User: The target is an archaeal nicotinamidase/pyrazinamidase: MKKVLIVVDMINDFVTGKFGSERARNIVPNVCALVTKARKHGVPVIFLCDAHNATDRELGIWGEHAMKGSKGSEIIPELKPEKNDIVIEKQWYSAFVDTQLPEILTQMNVDTLIFTGVSTDICVQNNVASAYFSGYNTIVPRDCTASIDEESYEYSLKYMKNIFGTEISSSDRVF
The starting minibinder is: QYLRIDSDGDFYIADSDDNDDFRYALRPLRRPRSSSSSSSNFSEFLREFLDALDSDDDADRFFRRFR

Structure prediction before any mutation:
């Protein structure tokens, strides 16, 4: 099995900024540790980052956030990309839409995607759905993802397990 | 230095200690005289980047071009 670690939206606006939360901040050490472990095991790391234009439809729901080129769209300092990492800007919840992510995954010849980051019930879940539709095995380490509240978090994990066959795991069991 | 792909589809080698430098992405390694579409150019660049992940020597050779 060839794996890739996907870090979803661990950017300033979703951790400490406009839509930040204690729940998002609490997973930061776990995500950092898992990224370090992935690199040690030769598992590629892909960061997905919201980077909106003023005309993006999503802004009608949430207002301005994570604008392309802004500090809000930058990856949090704790998770600085390193040599050989890949960073992909996205304008939709799922990075499978209108990005090079599908081509990158095909060329990597991976079959299993490990999803971390925020929000469990929005961008994480939508990327998991896209990965499922594309034929990938999906894993979510539950201690490496967060939602704004516990109900959304638990419902989303259950949904992904039941609807997409996603393996709901923990960071200590992924590698 | 890492591979960044922006929301316009432009790609470049970026550095976490810089606030980005689009100049790194504007000089891909292979520029044949009769170049194909942008999709072809990215595909070959991506393959070289991924190959660089497999070997310290290949990685050093690849990333040296962007220093």
């Amino acid at each position: 099995m060839k794996k890739v670690l996907i870090v979803v939206d661990m950017i300033n606006d979703f951790v400490t900024g406009k839509f930040g939360s204690e729940r998002a901040r609490n997973i930061v050490p776990n995500v950092c540790a898992l990224v370090t472990k992935a690199r040690k095991h030769g598992v590629p790391v892909i960061f997905l980052c919201d980077a909106h234009n003023a005309t993006d439809r999503e802004l009608g729901i949430w207002g301005e956030h994570a604008m392309k080129g802004s500090k809000g769209s930058e990856i949090i300092p704790e998770l600085k990309p390193e040599k050989n990492d890949i960073v992909i800007e996205k304008q939709w919840y799922s990075a499978f839409v209108d990005t090079q992510l599908p081509e990158i995954l095909t060329q990597m010849n991976v079959d299993t995607l490990i999803f971390t980051g925020v929000s469990t019930d929005i961008c994480v879940q939508n990327n998991v759905a896209s990965a499922y539709f594309s034929g990938y095995n999906t894993i979510v380490p539950r201690d490496c993802t967060a939602s704004i509240d516990e109900e959304s978090y638990e419902y989303s994990l259950k949904y992904m397990k039941n609807i997409f066959g996603t393996e709901i795991s923990s960071s200590d069991r992924v590698f | 230095q890492y591979l960044r792909i922006d929301s316009d589809g432009d790609f470049y080698i970026a550095d976490s200690d810089d606030n980005d430098d689009f100049r790194y992405a504007l000089r891909p390694l292979r520029r044949p005289r009769s170049s194909s579409s942008s999709s072809s150019n990215f595909s070959e660049f991506l393959r070289e980047f991924l190959d660089a992940l497999d070997s310290d020597d290949d990685a050093d050779r690849f990333f040296r071009r962007f220093r």
Where do they meet?

Model: The binder's first strand pairs with the target's strand around I86 to E89, while its first helix lies against target Q100 to M108. Every structure and binding outcome here comes from prediction, not measurement.

User: Does D6M, in the binder's first strand, make it a weaker binder?

Model: Not weaker, just about equivalent in the prediction. D6 forms a salt bridge with target K68, whereas methionine rests against target E89, and binder I5 gains contact with target I88 and I104. Packing may offset the lost charge pair. The starting design remains the running best.

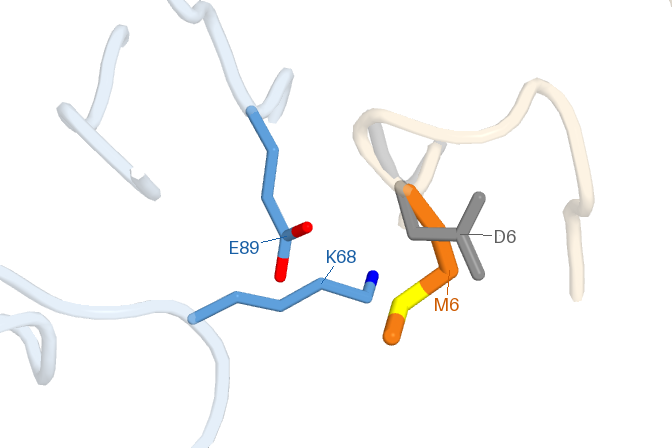
D6M beside target K68 and E89, with the old side chain gray, the new one orange and target residues blue. Here and below, any dashes link polar atoms that lie close in one sampled model; a bond that most other predictions lack is treated as absent in the text.

User: With I5P and S16R, would you call the result stronger or weaker?

Model: Weaker, as predicted, with no reliable placement, so neither stays. I5 makes backbone hydrogen bonds to target V87 and E89, and loop residue S16 contacts target K80 and P81. Proline lacks the amide hydrogen needed for strand pairing, a plausible cause, though S16R may contribute.

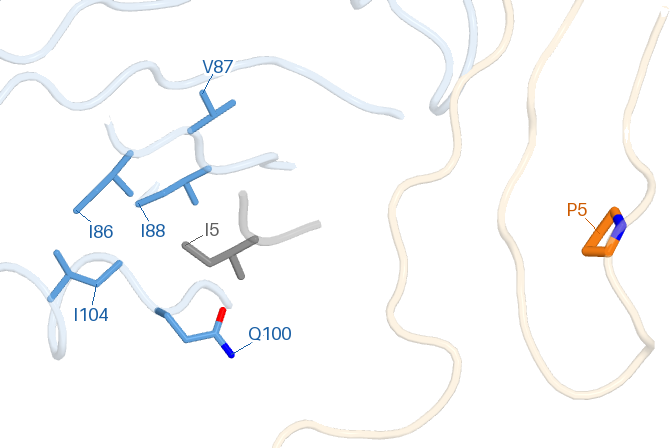
I5P laid onto the earlier pose, with target I86, V87, I88, Q100 and I104.

User: If L26R were made in the third strand, would binding suffer?

Model: No, predicted binding improves, and this becomes the running best. Neither leucine nor arginine makes lasting contact with the target, so the contacts don't explain the gain.

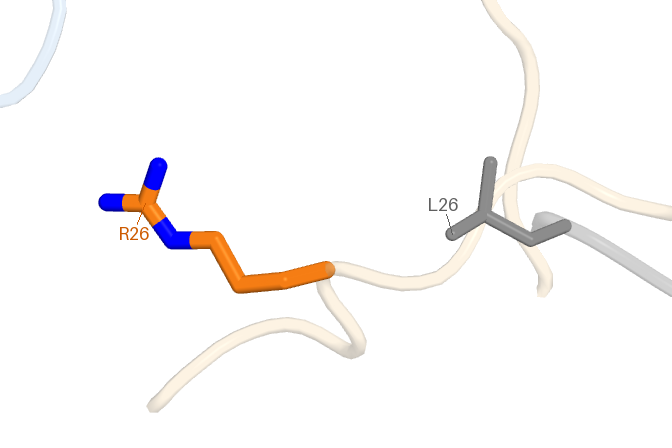
L26R, with the old binder laid onto the new pose and no target residue close enough to draw.

User: Is binding lower or higher after L3D and F63H?

Model: Far lower in the prediction, with no dependable pose, and both are dropped. L3 pairs with the backbone of target D85 and V87 and leans on I86, while F63, in the second helix, only grazes target K83 and N84. Aspartate probably suits the greasy I86 poorly, but the changes aren't separated.

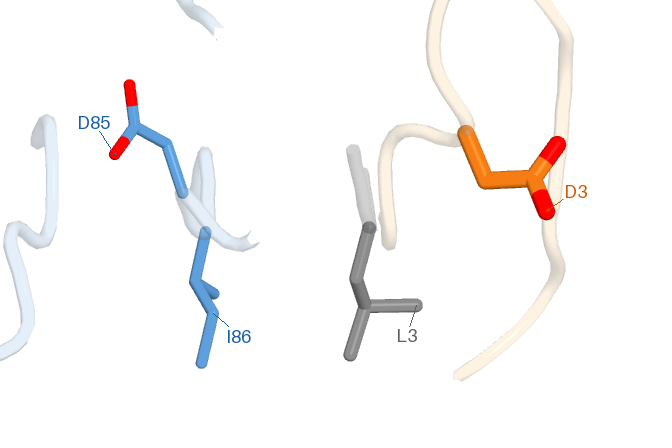
L3D laid onto the earlier pose, with target D85 and I86.

User: Would you expect R4L, D6E and F42T to help the binder engage?

Model: No, they should greatly hinder engagement, and the model finds no convincing pose. Leucine cannot keep R4's salt bridge to target E89, glutamate lengthens the partner of target K68, and threonine shrinks the helix residue covering target Q100 and I104. Any could matter, and none is kept.

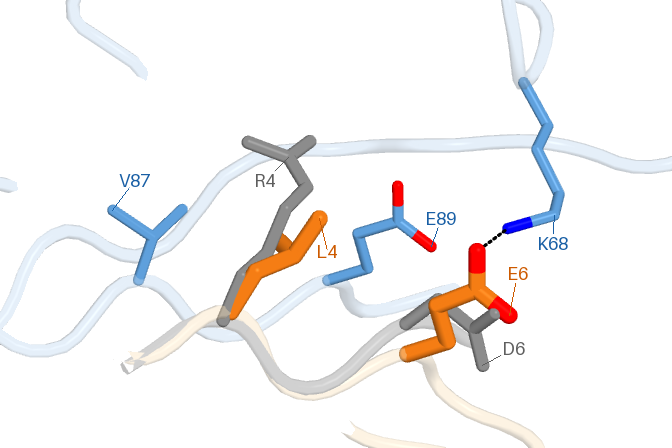
D6E and R4L with target K68, V87 and E89.

User: Might S7T, just past the first strand, weaken the binder?

Model: Yes, it is predicted to be weaker and is set aside. S7 makes a backbone hydrogen bond to target E89 and touches Q91. Threonine keeps both, hydrogen bonds to target K68, and rests against E89 and K90. The added contacts don't explain the loss, though a branched side chain may fit this loop awkwardly.

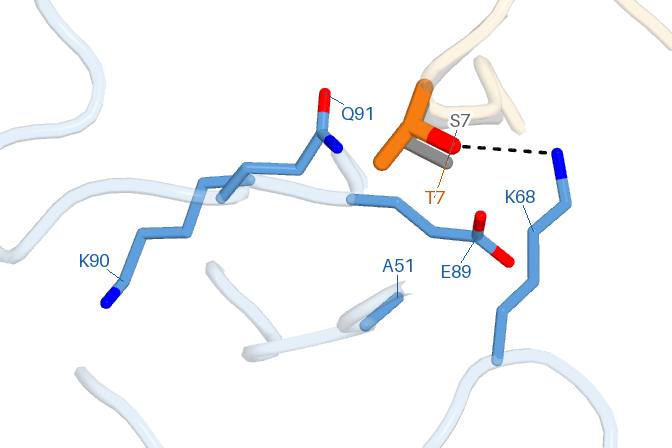
S7T with target A51, K68, E89, K90 and Q91.

User: Do L3I and D8Y give a stronger or weaker binder?

Model: Much weaker by prediction, with no trustworthy placement, so both go. Isoleucine is still hydrophobic, but its earlier branch may meet target I86 differently from L3. Tyrosine also replaces D8, a loop residue that just brushes target K68, so the cause is uncertain.

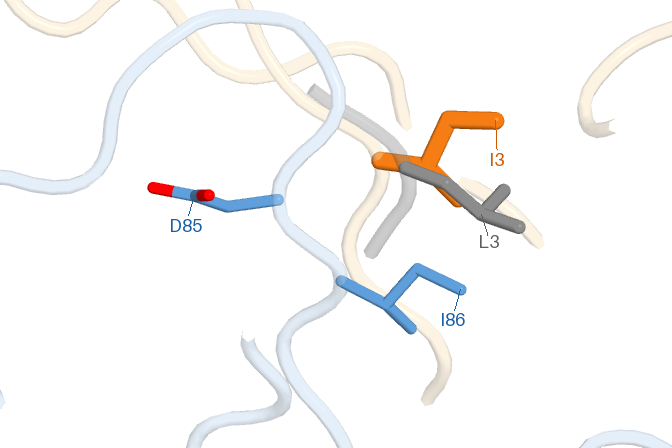
L3I with target D85 and I86.

User: Would binding suffer with Y2F, L3Y and D6S?

Model: Yes, severely in the prediction, which settles on no clear pose. Y2, lying against target P81, D85 and V87, loses its hydroxyl, and serine gives up D6's salt bridge to target K68. Tyrosine at binder position 3 may be too bulky beside target I86. None is carried forward.

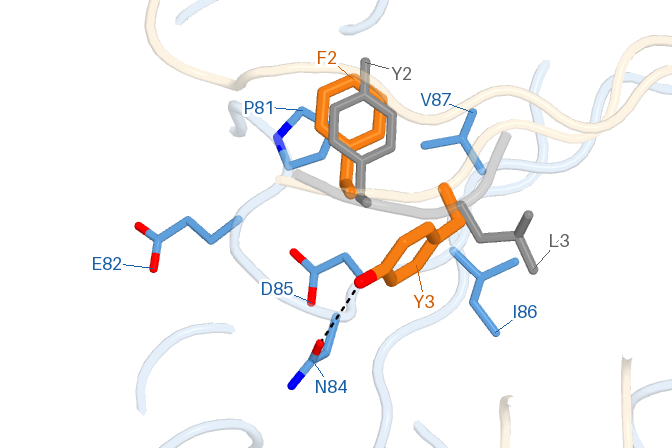
Y2F and L3Y with target P81, E82, N84, D85, I86 and V87.

User: Is binding lower or higher after R4H, I5E and F63M?

Model: Predicted binding is far lower, the placement is uncertain, and all are discarded. Histidine is a poor substitute in R4's salt bridge to target E89, and glutamate puts a charge where I5 pairs with target V87 and E89. Either seems likelier to matter than replacing the peripheral F63.

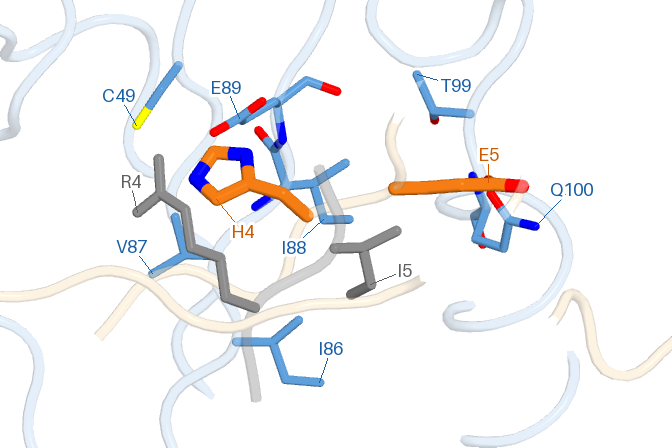
I5E and R4H laid onto the earlier pose, with target C49, I86, V87, I88, E89, T99 and Q100.

User: Should L3Y with S7T help engagement?

Model: No, the prediction is much worse, without a credible pose, so neither stays. They alter both ends of the strand pairing, at target I86 and E89. S7T alone costs less, suggesting that tyrosine in place of L3 adds harm.

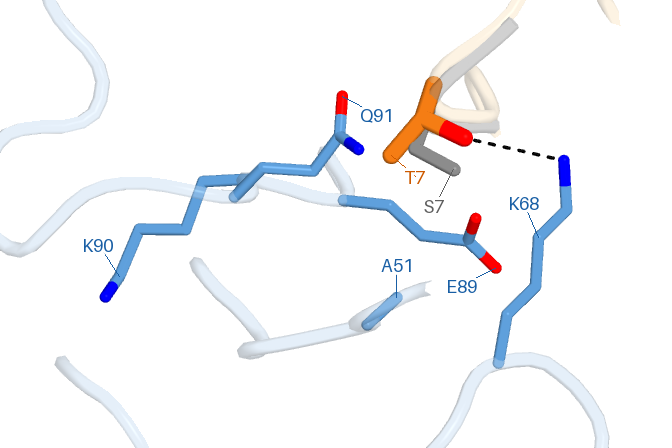
S7T with target A51, K68, E89, K90 and Q91.

User: I wonder whether S7T with L46I makes a weaker binder.

Model: Yes, weaker as modelled, and both are left behind. L46, in the first helix, nestles against target E103, I104 and Q107, but the variant has no firm pose for comparison. Since S7T already hurts, isoleucine's share is unclear.

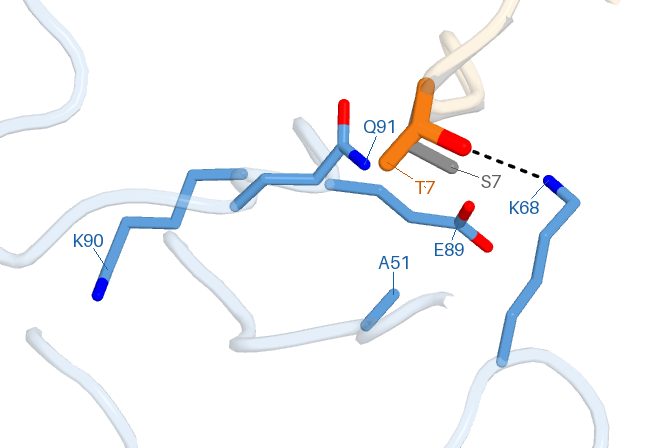
S7T among target A51, K68, E89, K90 and Q91.

User: Would you call the binder stronger or weaker with D6A and F42R?

Model: Weaker in the prediction, with no reliable pose, so neither is kept. Alanine removes the salt bridge to target K68, and arginine replaces the ring against target Q100 and I104. D6M loses that bridge harmlessly, which tentatively points to F42R, although alanine cannot pack like methionine.

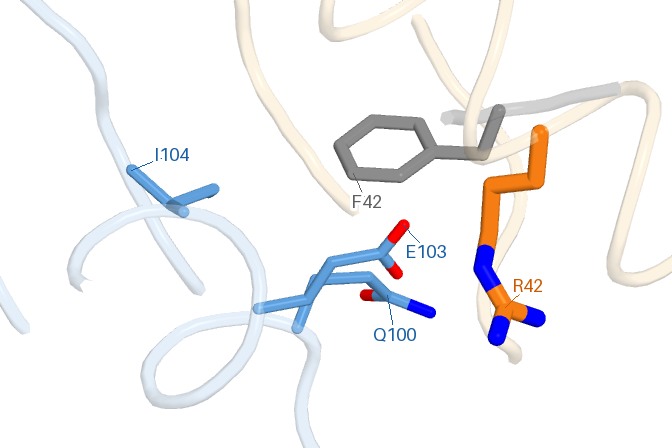
F42R with target Q100, E103 and I104.

User: If R4Y and F49Y were made, would binding suffer?

Model: No, it is predicted to improve, giving a new running best. Y4 keeps R4's packing against target V87 and E89, trading the E89 salt bridge for a hydrogen bond. In the first helix, Y49 still touches target N84 and I86 and adds hydrogen bonds to the backbone of N84 and D85. Binder Y2 gains target E82, while S16 loses its bond to target P81. Both tyrosines combine packing with hydrogen bonding, but neither can take sole credit.

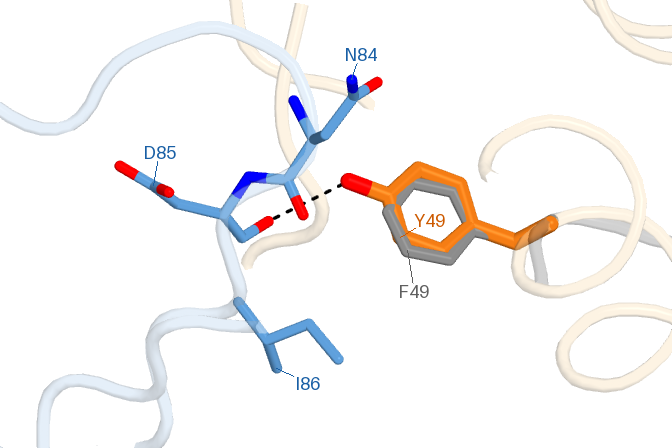
F49Y with target N84, D85 and I86.

User: Is binding lower or higher after the loop changes N19D, S36R and S37L?

Model: Far higher by prediction, and this is now the running best. Neither serine holds the target, but R36 forms a salt bridge with target D98, and L37 lies against target Q100, E103 and I104, with a backbone hydrogen bond to Q100. D19 loses N19's faint contact with target K80.

The binder also repositions. Its F11 reaches target Q100, S39 replaces S43 in bonding to target E103, and F42 moves from target Q100 and E103 toward Q107. The new loop anchor probably drives the gain, though no change is isolated.

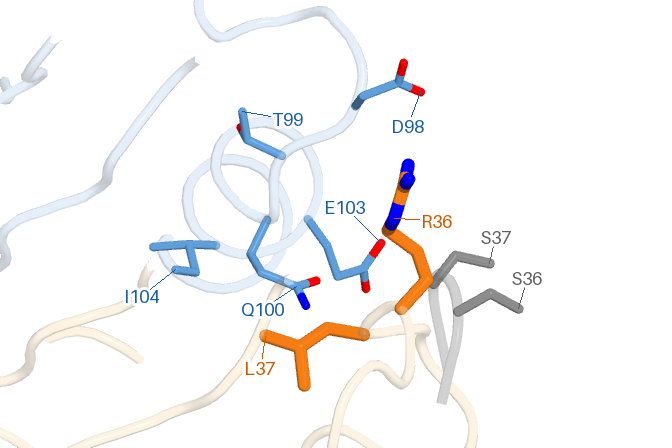
S37L and S36R, with the old binder laid onto the new pose, beside target D98, T99, Q100, E103 and I104.

User: Would you expect F62Y, in the second helix, to help?

Model: No, it should hinder engagement badly in the model, and it is dropped. F62 sits against target N84 and I86, whereas tyrosine makes no lasting contact. The binder moves, losing the R36 bridge to target D98 and the F11 contact and L37 bond with target Q100. The hydroxyl may be hard to accommodate there.

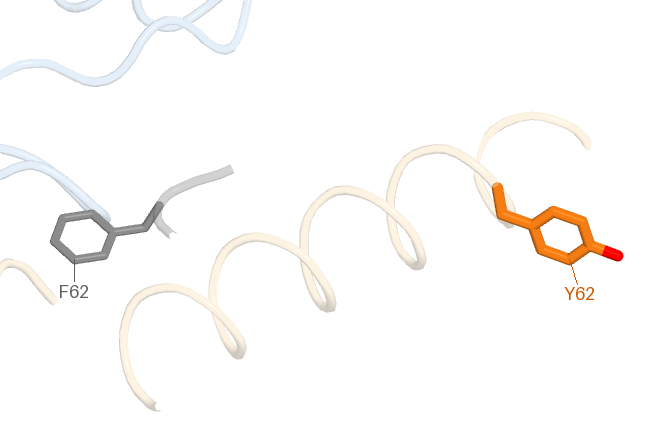
F62Y, with the old binder laid onto the new pose and no target residue close enough to draw.

User: Does S16P make this a weaker binder?

Model: Yes, far weaker as computed, so serine stays. Proline keeps the backbone hydrogen bond to target K80 and adds contact with E82. Yet the binder shifts, and the same links to target D98 and Q100 disappear. A stiffer loop may disfavor the anchored arrangement.

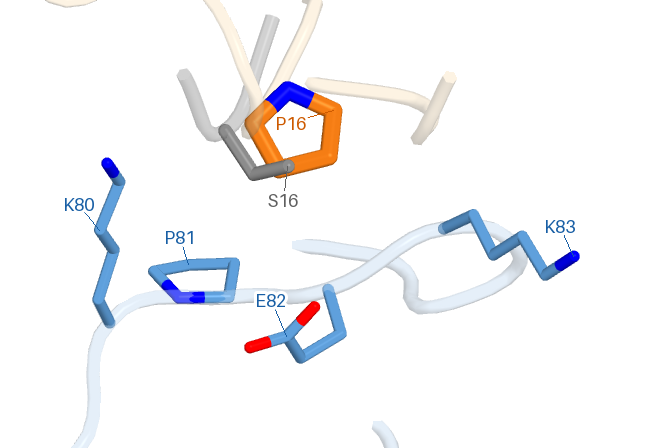
S16P with target K80, P81, E82 and K83.

User: On this running best, is S7T stronger or weaker?

Model: Much weaker in the prediction, and it is not kept. Threonine retains serine's contacts with target E89 and Q91 and adds A51, K68 and K90. But the binder again slips from target D98 and loses the F11 and L37 links to Q100, suggesting that the extra methyl disturbs the overall fit.

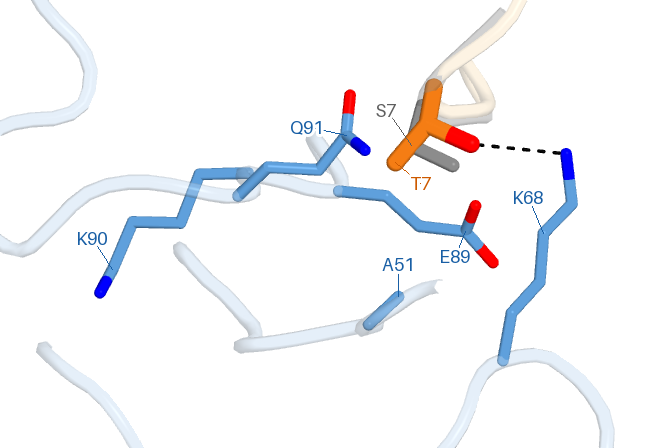
S7T beside target A51, K68, E89, K90 and Q91.

User: Would binding suffer with S7T and F66Y together?

Model: Yes, predicted binding suffers greatly, and neither stays. T7 again reaches target K68 and K90, while Y66, in the second helix, loses F66's contact with target Q107 and M108. The binder moves, breaking its salt bridges to target K68 and D98. S7T alone is already very costly, so F66Y's effect is unresolved.

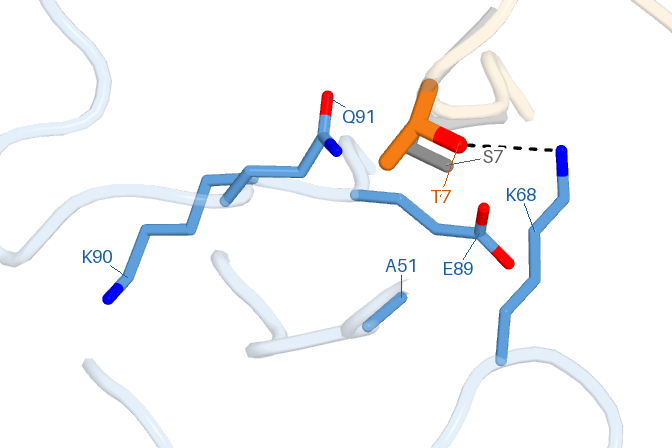
S7T near target A51, K68, E89, K90 and Q91.

User: Which design is best overall?

Model: The one carrying R4Y, N19D, L26R, S36R, S37L and F49Y, predicted to bind far better than the start, with a confidently modelled interface: QYLYIDSDGDFYIADSDDDDDFRYARRPLRRPRSSRLSSSNFSEFLREYLDALDSDDDADRFFRRFR

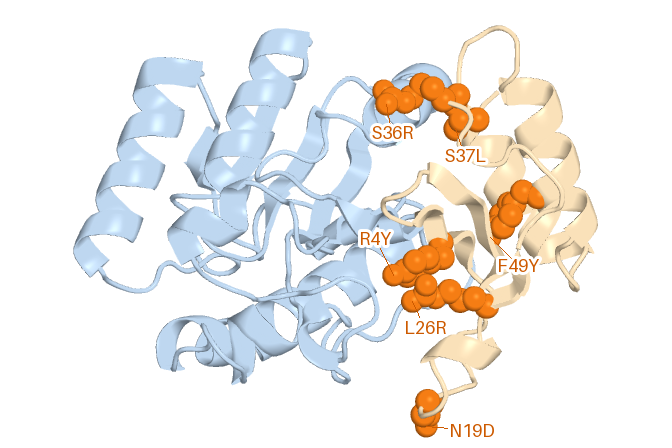
The whole final complex, with the target pale blue, the binder pale orange and side chains that differ from the start as orange spheres.

User: What does this target want from a binder?

Model: The predictions favor a strand paired with target D85 to E89, with leucine at binder position 3, isoleucine at 5 and a small serine at 7. Tyrosine suits position 4, beside target E89, though it arrives with Y49, which is not among the final contacts. They also favor a loop anchor, with arginine at 36 facing target D98 and leucine at 37 against target I104. Phenylalanines at 42, 62 and 66 cover target I104, I86 and M108, respectively.

They disfavor threonine at binder position 7, proline at 16 and tyrosine at 62. Replacing L3 or I5 also fares poorly, though always alongside other changes. Extra local contacts are not enough when the modelled binder loses its hold around target D98 and Q100.